Side-chain preferences of an antibody Fv against an XRE family regulator

The surface covered by the binder comprised helices and adjoining loops of an XRE family transcriptional regulator from Bacillota. It presented neighbouring arginines and an exposed glycine, flanked by serines, acidic side chains and a small nonpolar patch.

Target sequence: MKTSDMIKELCNKKNISVSELARRIGQTPQNFGKKLKRDTVTLEELKLIADVMEVTFEQSFIFPDGEQIKTSNE

Starting Fv: VH: QVQLVQSGAEVKKPGASVKVSCKASGYRFRYFFIHWVRQAPGQGLEWMGWILPLNGQTNYAQKVQGRVTMTADTSTSTAYMDLRSLRSDDTAVYYCARAINTSLPDVWGQGTTVTVSS VL: DIVMTQTPLSLSVTPGQPASISCKSSQSLEDDEGINDLYWYLQKPGQPPQLLIYEASNRASGVPDRFSGSGSGTDFTLKISRVEAEDVGIYYCMQGFGPPLTFGQGTKVEIK

The two are predicted to dock like this:
């Protein structure tokens, strides 16, 4: 599942349009739409999206022994 | 209840600067934009820009680009608008307004009168 | 910049009569999802602006149903079905489609 697909599904579940999400994170709908099509949304943007949508985003590397290196918007 | 309370009236000479404060309460300050809008005496409304306190992102109207700085202090829930190199046509009431997005100011402060005169 | 043009600039209305205000934009305010980024504010004497209508036709919380917004694209209308004394002030349309946000010149509504 691409990052852009996850964002679109999040919008659907929160009943918020992609255009409205763009405006809530300080972007134009046109510019944000281009980022989704190109799959170029950055980690900092993902954290901002998570904050404004009131969800948790996290990303991690997981070692074979279960140790993790992770970042989140929390 | 959502409230924005602004600092008091200012009288300035041309060439000076002014810094208007906007203290927010009753909502999660960092997650809402603060827009700044001014109104010259007997005139309509003129948008100056916005700031998102969460990350400090700003967008300024071209007319004031280079003379304005908008900041936010999340620890005090206070936004600031600093306008430099004042001219007589900067005489106006300055409003702050919160918005969930870049397009929808919904709750406005009471306004701050700034008078620039020789 | 998107130019917003209001007509008329002044209205004098008998209490209980309807009022209608037109707002025209220099370009379409309709986004790719069909939402019109057009907003109406009322500034009562001595007060800051207050939001009446968002996205062309939706009333803000606490706004009486005698206020209605309509239109799309470049042509928008605010209607007050029966003007009351508390409705006096200056009405502004605003576009939120793109920066800079721009306002119409204002329409002053008075009771005669």
């Amino acid at each position: 599942m691409k990052t852009s697909d996850m964002i679109k599904e999040l919008c659907n579940k929160k009943n918020i349009s992609v255009s409205e999400l763009a405006r809530r994170i300080g972007q134009t709908p046109q510019n944000f739409g281009k980022k989704l099509k190109r799959d170029t949304v950055t980690l900092e943007e993902l954290k901002l999206i998570a904050d404004v949508m009131e969800v948790t985003f996290e990303q991690s590397f997981i070692f074979p022994d279960g140790e993790q290196i992770k970042t989140s918007n929390e | 209840q959502v409230q924005l309370v602004q600092s008091g009236a200012e009288v300035k000479k041309p060439g000076a600067s002014v810094k208007v404060s906007c203290k927010a309460s009753g909502y999660r300050f960092r997650y809402f934009f603060i827009h700044w809008v001014r109104q010259a005496p007997g005139q309509g409304l003129e948008w100056m820009g916005w700031i998102l306190p969460l990350n400090g992102q700003t967008n300024y109207a071209q007319k004031v680009q280079g003379r304005v700085t908008m900041t936010a202090d999340t620890s005090t829930s206070t936004a600031y608008m600093d306008l430099r190199s004042l001219r007589s046509d900067d005489t106006a009431v300055y409003y702050c307004a919160r918005a969930i997005n870049t397009s929808l100011p919904d709750v406005w402060g009471q306004g701050t009168t700034v008078t620039v005169s020789s | 910049d998107i130019v917003m043009t209001q007509t008329p600039l002044s209205l004098s209305v008998t209490p209980g009569q309807p009022a209608s205000i037109s707002c025209k934009s220099s370009q379409s305010l309709e986004d790719d999802e069909g939402i019109n980024d057009l907003y109406w504010y009322l500034q009562k004497p001595g007060q800051p602006p207050q939001l009446l209508i968002y996205e062309a036709s939706n009333r803000a919380s606490g706004v009486p149903d005698r206020f209605s917004g309509s239109g799309s694209g470049t042509d928008f209308t605010l209607k007050i079905s029966r003007v009351e004394a508390e409705d006096v002030g200056i009405y502004y349309c605003m576009q939120g489609f793109g920066p800079p946000l721009t306002f119409g010149q204002g329409t002053k509504v008075e009771i005669k």

All structures and outcomes described here were computed, and no affinity was measured. Numbering is sequential along each chain, and binder residues are marked heavy-chain or light-chain. Each variant was made from, and compared with, the best design so far, termed the template.

1. Heavy-chain F33→L replaced a CDR-H1 ring that lay against target R24 and G26. If tested, this variant should come out far behind the template. No reliable binding pose emerged. Glycine leaves its backbone exposed, and a flat ring probably covered that surface better than a branched leucine could.

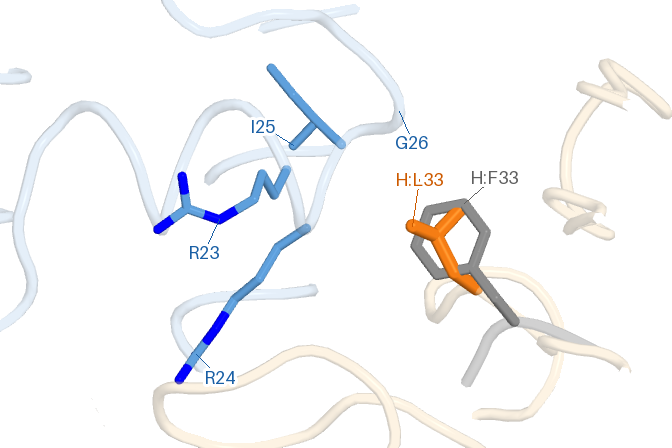
Heavy-chain F33→L beside target R23, R24, I25 and G26, with the old side chain gray, the new one orange and target residues blue. Throughout, dashed lines are the polar contacts of just the one model drawn; the text follows the consensus of the predictions, so the two can differ.

2. Heavy-chain T102→E + light-chain E33→F altered a CDR-H3 threonine that touched target G26 and bonded backbone to backbone with R23, and a CDR-L1 glutamate hydrogen-bonded to target S17 and S19. The resulting binder was predicted to engage far less tightly than the template. It could not be placed with confidence. Phenylalanine cannot replace those serine bonds, and glutamate may have fitted poorly against the target backbone, but neither effect was isolated.

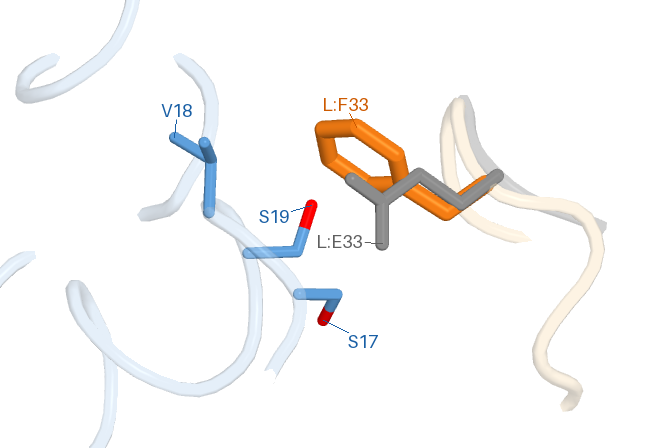
Light-chain E33→F, overlaid on the template's pose, with target S17, V18 and S19.

3. Heavy-chain N101→E changed a CDR-H3 asparagine that hydrogen-bonded to target E20 and rested against R23 and R24. Computed scoring placed the variant far below the template. Its pose was uncertain, plausibly because a neutral hydrogen-bond donor had become a longer acid repelled by target E20.

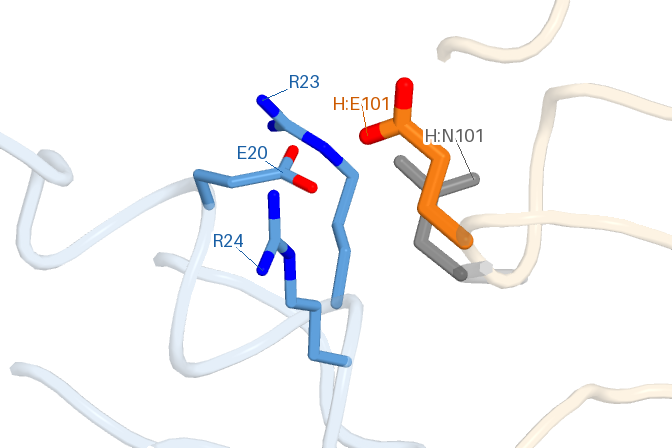
Heavy-chain N101→E, overlaid on the template's pose, with target E20, R23 and R24.

4. Light-chain D32→P replaced a CDR-L1 aspartate with no persistent target contact. Put simply, the edit was predicted to make the binder stick more tightly, and it entered the template. The proline settled against target P29, adding nonpolar contact and perhaps stiffening the binder's loop.

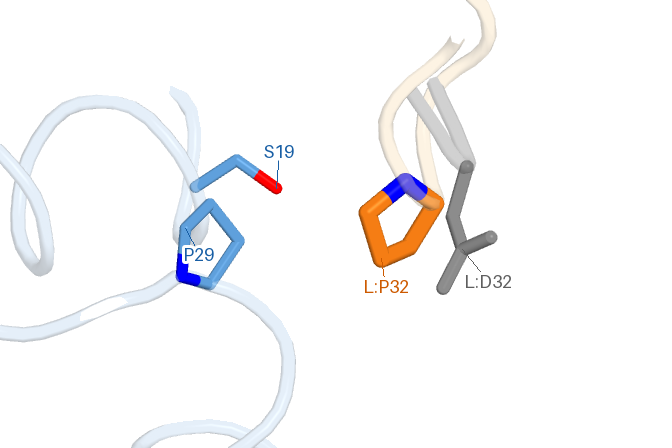
Light-chain D32→P with target S19 and P29.

5. Heavy-chain R28→H + heavy-chain N101→D changed the CDR-H1 arginine salt-bridged to target E54 and the asparagine bonded to target E20. In a test, this variant would be expected to fall far behind the template. No dependable pose was found. Although the edits were not separated, the result agreed with variant 3 in suggesting that an acid was unwelcome beside target E20.

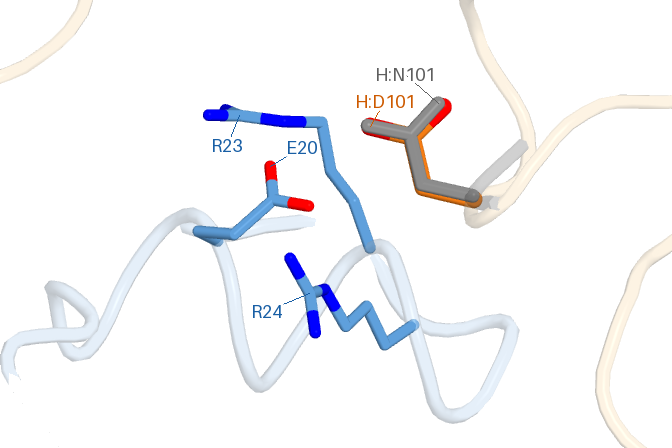
Heavy-chain N101→D, overlaid on the template's pose, with target E20, R23 and R24.

6. Heavy-chain Y31→A + light-chain E33→L replaced a CDR-H1 tyrosine lying against target D51 and the glutamate hydrogen-bonded to target S17, S19 and the V18 and S19 backbone. This binder was modelled as engaging less tightly than the template. Alanine made no lasting contact, while leucine touched target S17 without hydrogen bonding. Either loss could have accounted for the decline.

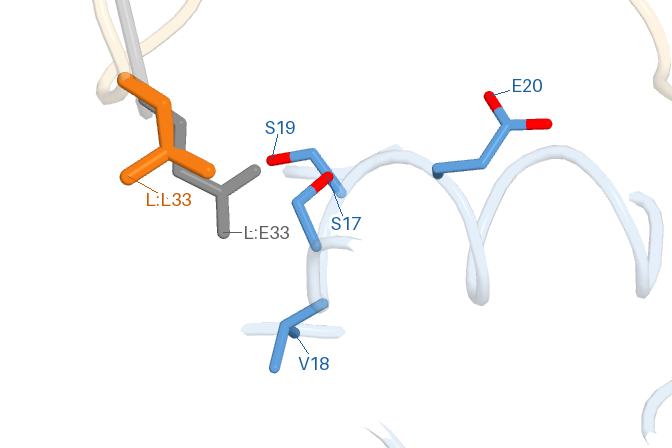
Light-chain E33→L with target S17, V18, S19 and E20.

7. Heavy-chain F33→Q + light-chain E55→W exchanged the ring over target R24 and G26 and a CDR-L2 glutamate near the like-charged target E20. Scoring put predicted binding far below that of the template. The complex had no well-defined arrangement. Any relief of repulsion was presumably outweighed by loss of the ring, the bulk of tryptophan, or both.

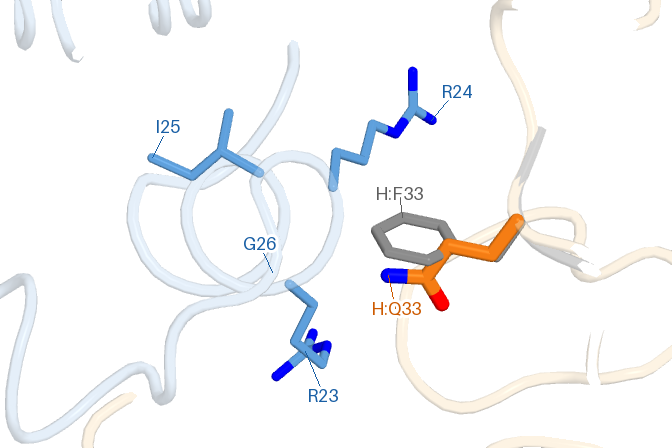
Heavy-chain F33→Q, overlaid on the template's pose, with target R23, R24, I25 and G26.

8. Heavy-chain F33→S + heavy-chain L52→I altered the same ring and a CDR-H2 leucine that grazed target R24 and L48. In short, the pair was predicted to make the binder stick far less tightly. Again no trustworthy pose emerged. Every replacement of heavy-chain F33 had fared similarly, suggesting a need for the ring, though only variant 1 isolated it.

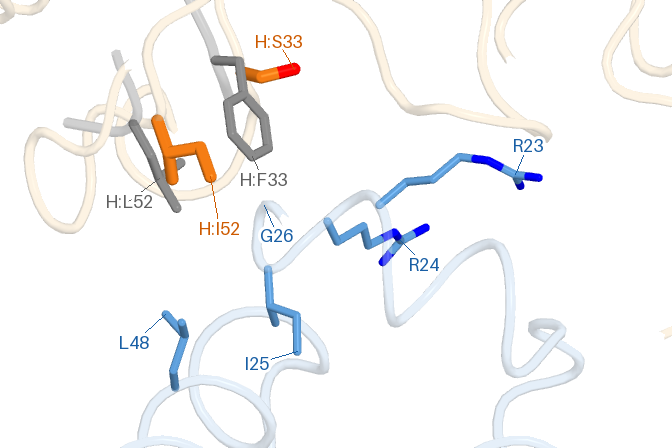
Heavy-chain F33→S + heavy-chain L52→I with target R23, R24, I25, G26 and L48.

9. Light-chain E33→D shortened the acid that hydrogen-bonded to target S17, V18 and S19. If tested, it should come out ahead of the template, and it was carried forward. Aspartate lay against both serines and bonded to the side chain and backbone of target S19. Since the bonds to target S17 and V18 disappeared, the benefit may have come from a snugger, less flexible side chain.

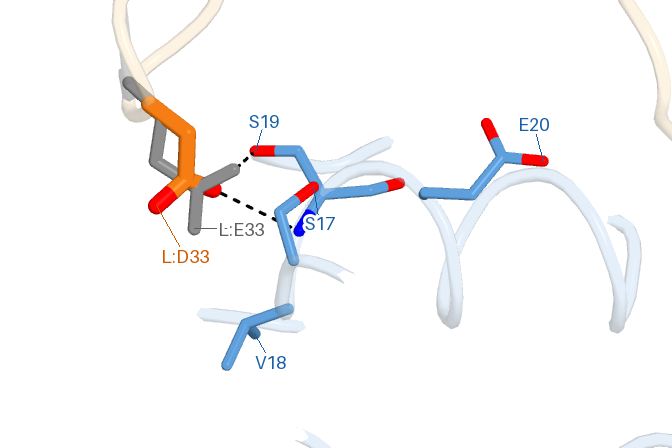
Light-chain E33→D with target S17, V18, S19 and E20.

10. Heavy-chain R28→L + heavy-chain S103→T replaced the arginine paired with target E54 and a CDR-H3 serine that brushed target R23. The binder bearing both was predicted to engage less tightly than the template. Threonine pressed against target R23, but leucine found no stable partner, and light-chain D31 lost its contact with target S19. Loss of the salt bridge was a plausible, unisolated cause.

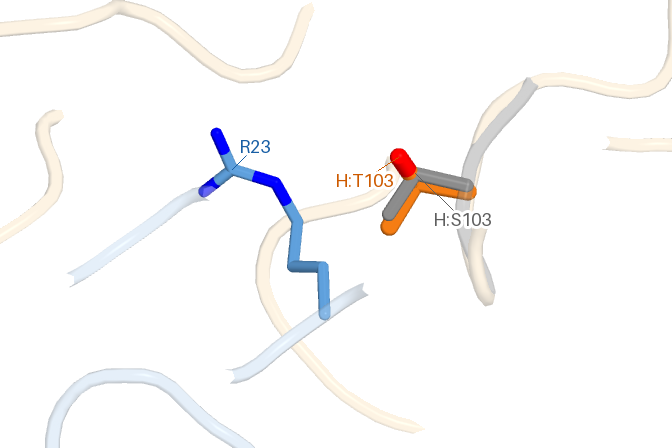
Heavy-chain S103→T with target R23.

11. Heavy-chain I100→W enlarged a CDR-H3 residue resting on target R24. Computed scoring placed it below the template. Tryptophan rested on the same arginine, so the contacts did not explain the decline.

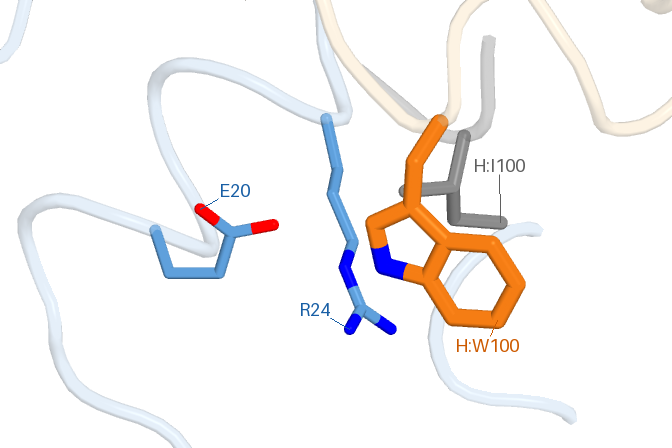
Heavy-chain I100→W with target E20 and R24.

12. Heavy-chain T102→D + heavy-chain S103→D changed the threonine against target G26 and the R23 backbone, and the serine that skimmed R23. Put simply, the edits were expected to loosen binding greatly. No credible pose remained. Despite the nearby arginine, acids may have been costly to strip of water so close to the target backbone, a reading also consistent with variant 2.

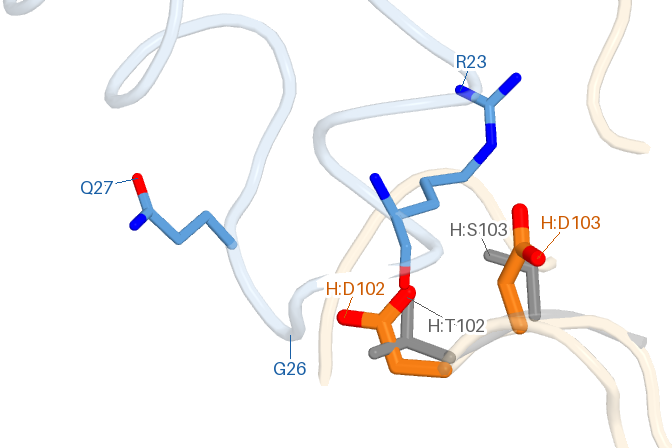
Heavy-chain T102→D + heavy-chain S103→D, overlaid on the template's pose, with target R23, G26 and Q27.

13. Light-chain A60→F enlarged a CDR-L2 residue without sustained target contact. If tested, the variant should come out about level with the template, and it was not retained. Phenylalanine likewise made no lasting contact, probably because the position lay outside the interface.

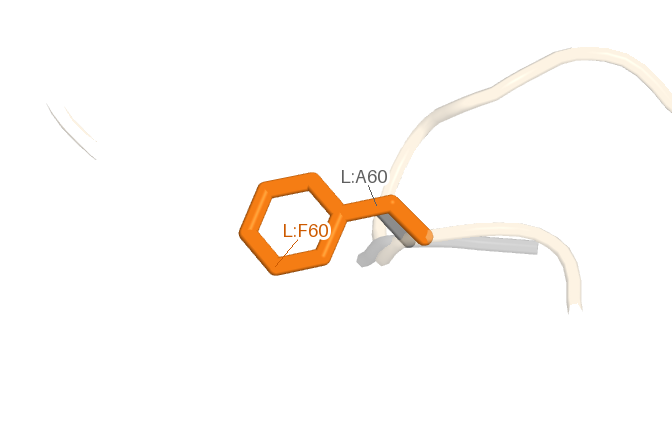
Light-chain A60→F, with no target residue near enough to be drawn.

14. Heavy-chain L52→M + heavy-chain L54→I replaced CDR-H2 leucines that only lightly touched target L48, the second also brushing D51. This binder was predicted to engage more tightly than the template and succeeded it. Methionine lay against target I25 and L48, and isoleucine against D51. The longer, flexible methionine may have reached the nonpolar patch better, although credit could not be divided between the edits.

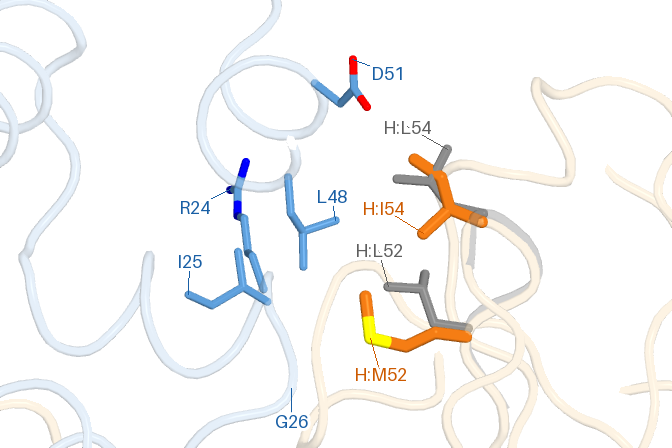
Heavy-chain L52→M + heavy-chain L54→I with target R24, I25, G26, L48 and D51.

15. Light-chain D33→K + light-chain E55→M exchanged the aspartate at target S17 and S19 and the glutamate near target E20. Scoring put predicted binding far below the template's. Neither new residue held a contact. Light-chain D31 lost target S19 and its salt bridge to R23, and light-chain P32 left target P29, although heavy-chain Q57 gained a hydrogen bond to the target G26 backbone. The pattern suggested that charge reversal had dislodged CDR-L1, without excluding a role for the methionine.

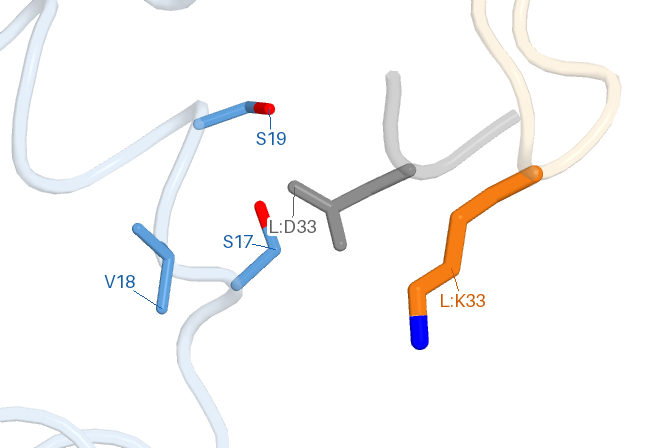
Light-chain D33→K with target S17, V18 and S19.

16. Heavy-chain P53→I + light-chain D37→V replaced a CDR-H2 proline with no regular target contact and a CDR-L1 aspartate salt-bridged to target R23. In plain terms, the pair was predicted to make the binder stick more tightly, and both edits were kept. Isoleucine made no stable contact and valine only grazed target R23, leaving the gain unexplained by the contacts.

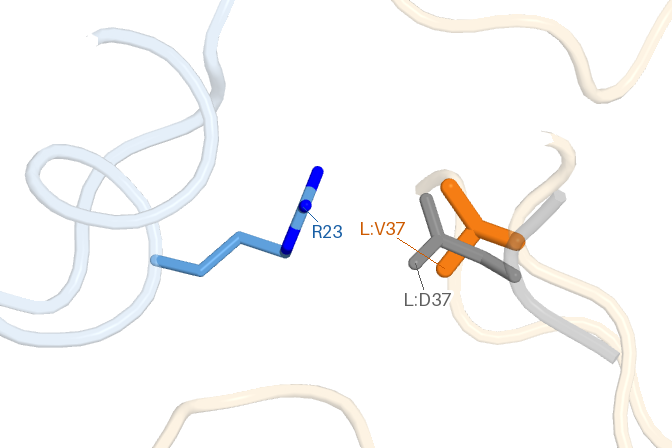
Light-chain D37→V with target R23.

Variant 16 was the best design overall, with a confidently modelled interface and predicted binding far better than at the start. It carried heavy-chain L52→M + P53→I + L54→I and light-chain D32→P + E33→D + D37→V.

Final Fv: VH: QVQLVQSGAEVKKPGASVKVSCKASGYRFRYFFIHWVRQAPGQGLEWMGWIMIINGQTNYAQKVQGRVTMTADTSTSTAYMDLRSLRSDDTAVYYCARAINTSLPDVWGQGTTVTVSS VL: DIVMTQTPLSLSVTPGQPASISCKSSQSLEDPDGINVLYWYLQKPGQPPQLLIYEASNRASGVPDRFSGSGSGTDFTLKISRVEAEDVGIYYCMQGFGPPLTFGQGTKVEIK

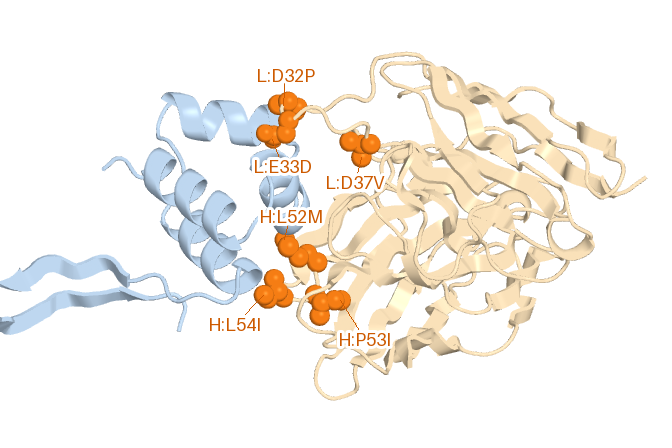
The whole final complex, with the target pale blue, the binder pale orange and side chains that differ from the start shown as orange spheres.

Taken together, the predictions favored a binder that covered target R23, R24 and G26 with an aromatic ring at heavy-chain 33 and modest, neutral side chains in CDR-H3: isoleucine at heavy-chain 100, asparagine bonded to target E20 at heavy-chain 101, and threonine at heavy-chain 102. On one flank they favored proline at light-chain 32 against target P29 and a short acid at light-chain 33 against target S17 and S19. On the other, with evidence from combined edits only, they favored heavy-chain R28 and Y31 near target E54, heavy-chain M52 on target I25 and L48, and heavy-chain I54 on target D51. Heavy-chain W50 and light-chain D31 and F97 met target G26, R23 and Q30, respectively, but were never varied, while the light-chain D37 salt bridge appeared dispensable alongside heavy-chain P53→I. The predictions disfavored loss of the heavy-chain F33 ring, tryptophan at heavy-chain 100 and an acid at heavy-chain 101, as well as combinations that put acids at heavy-chain 102 and 103 or a nonpolar or positive side chain at light-chain 33.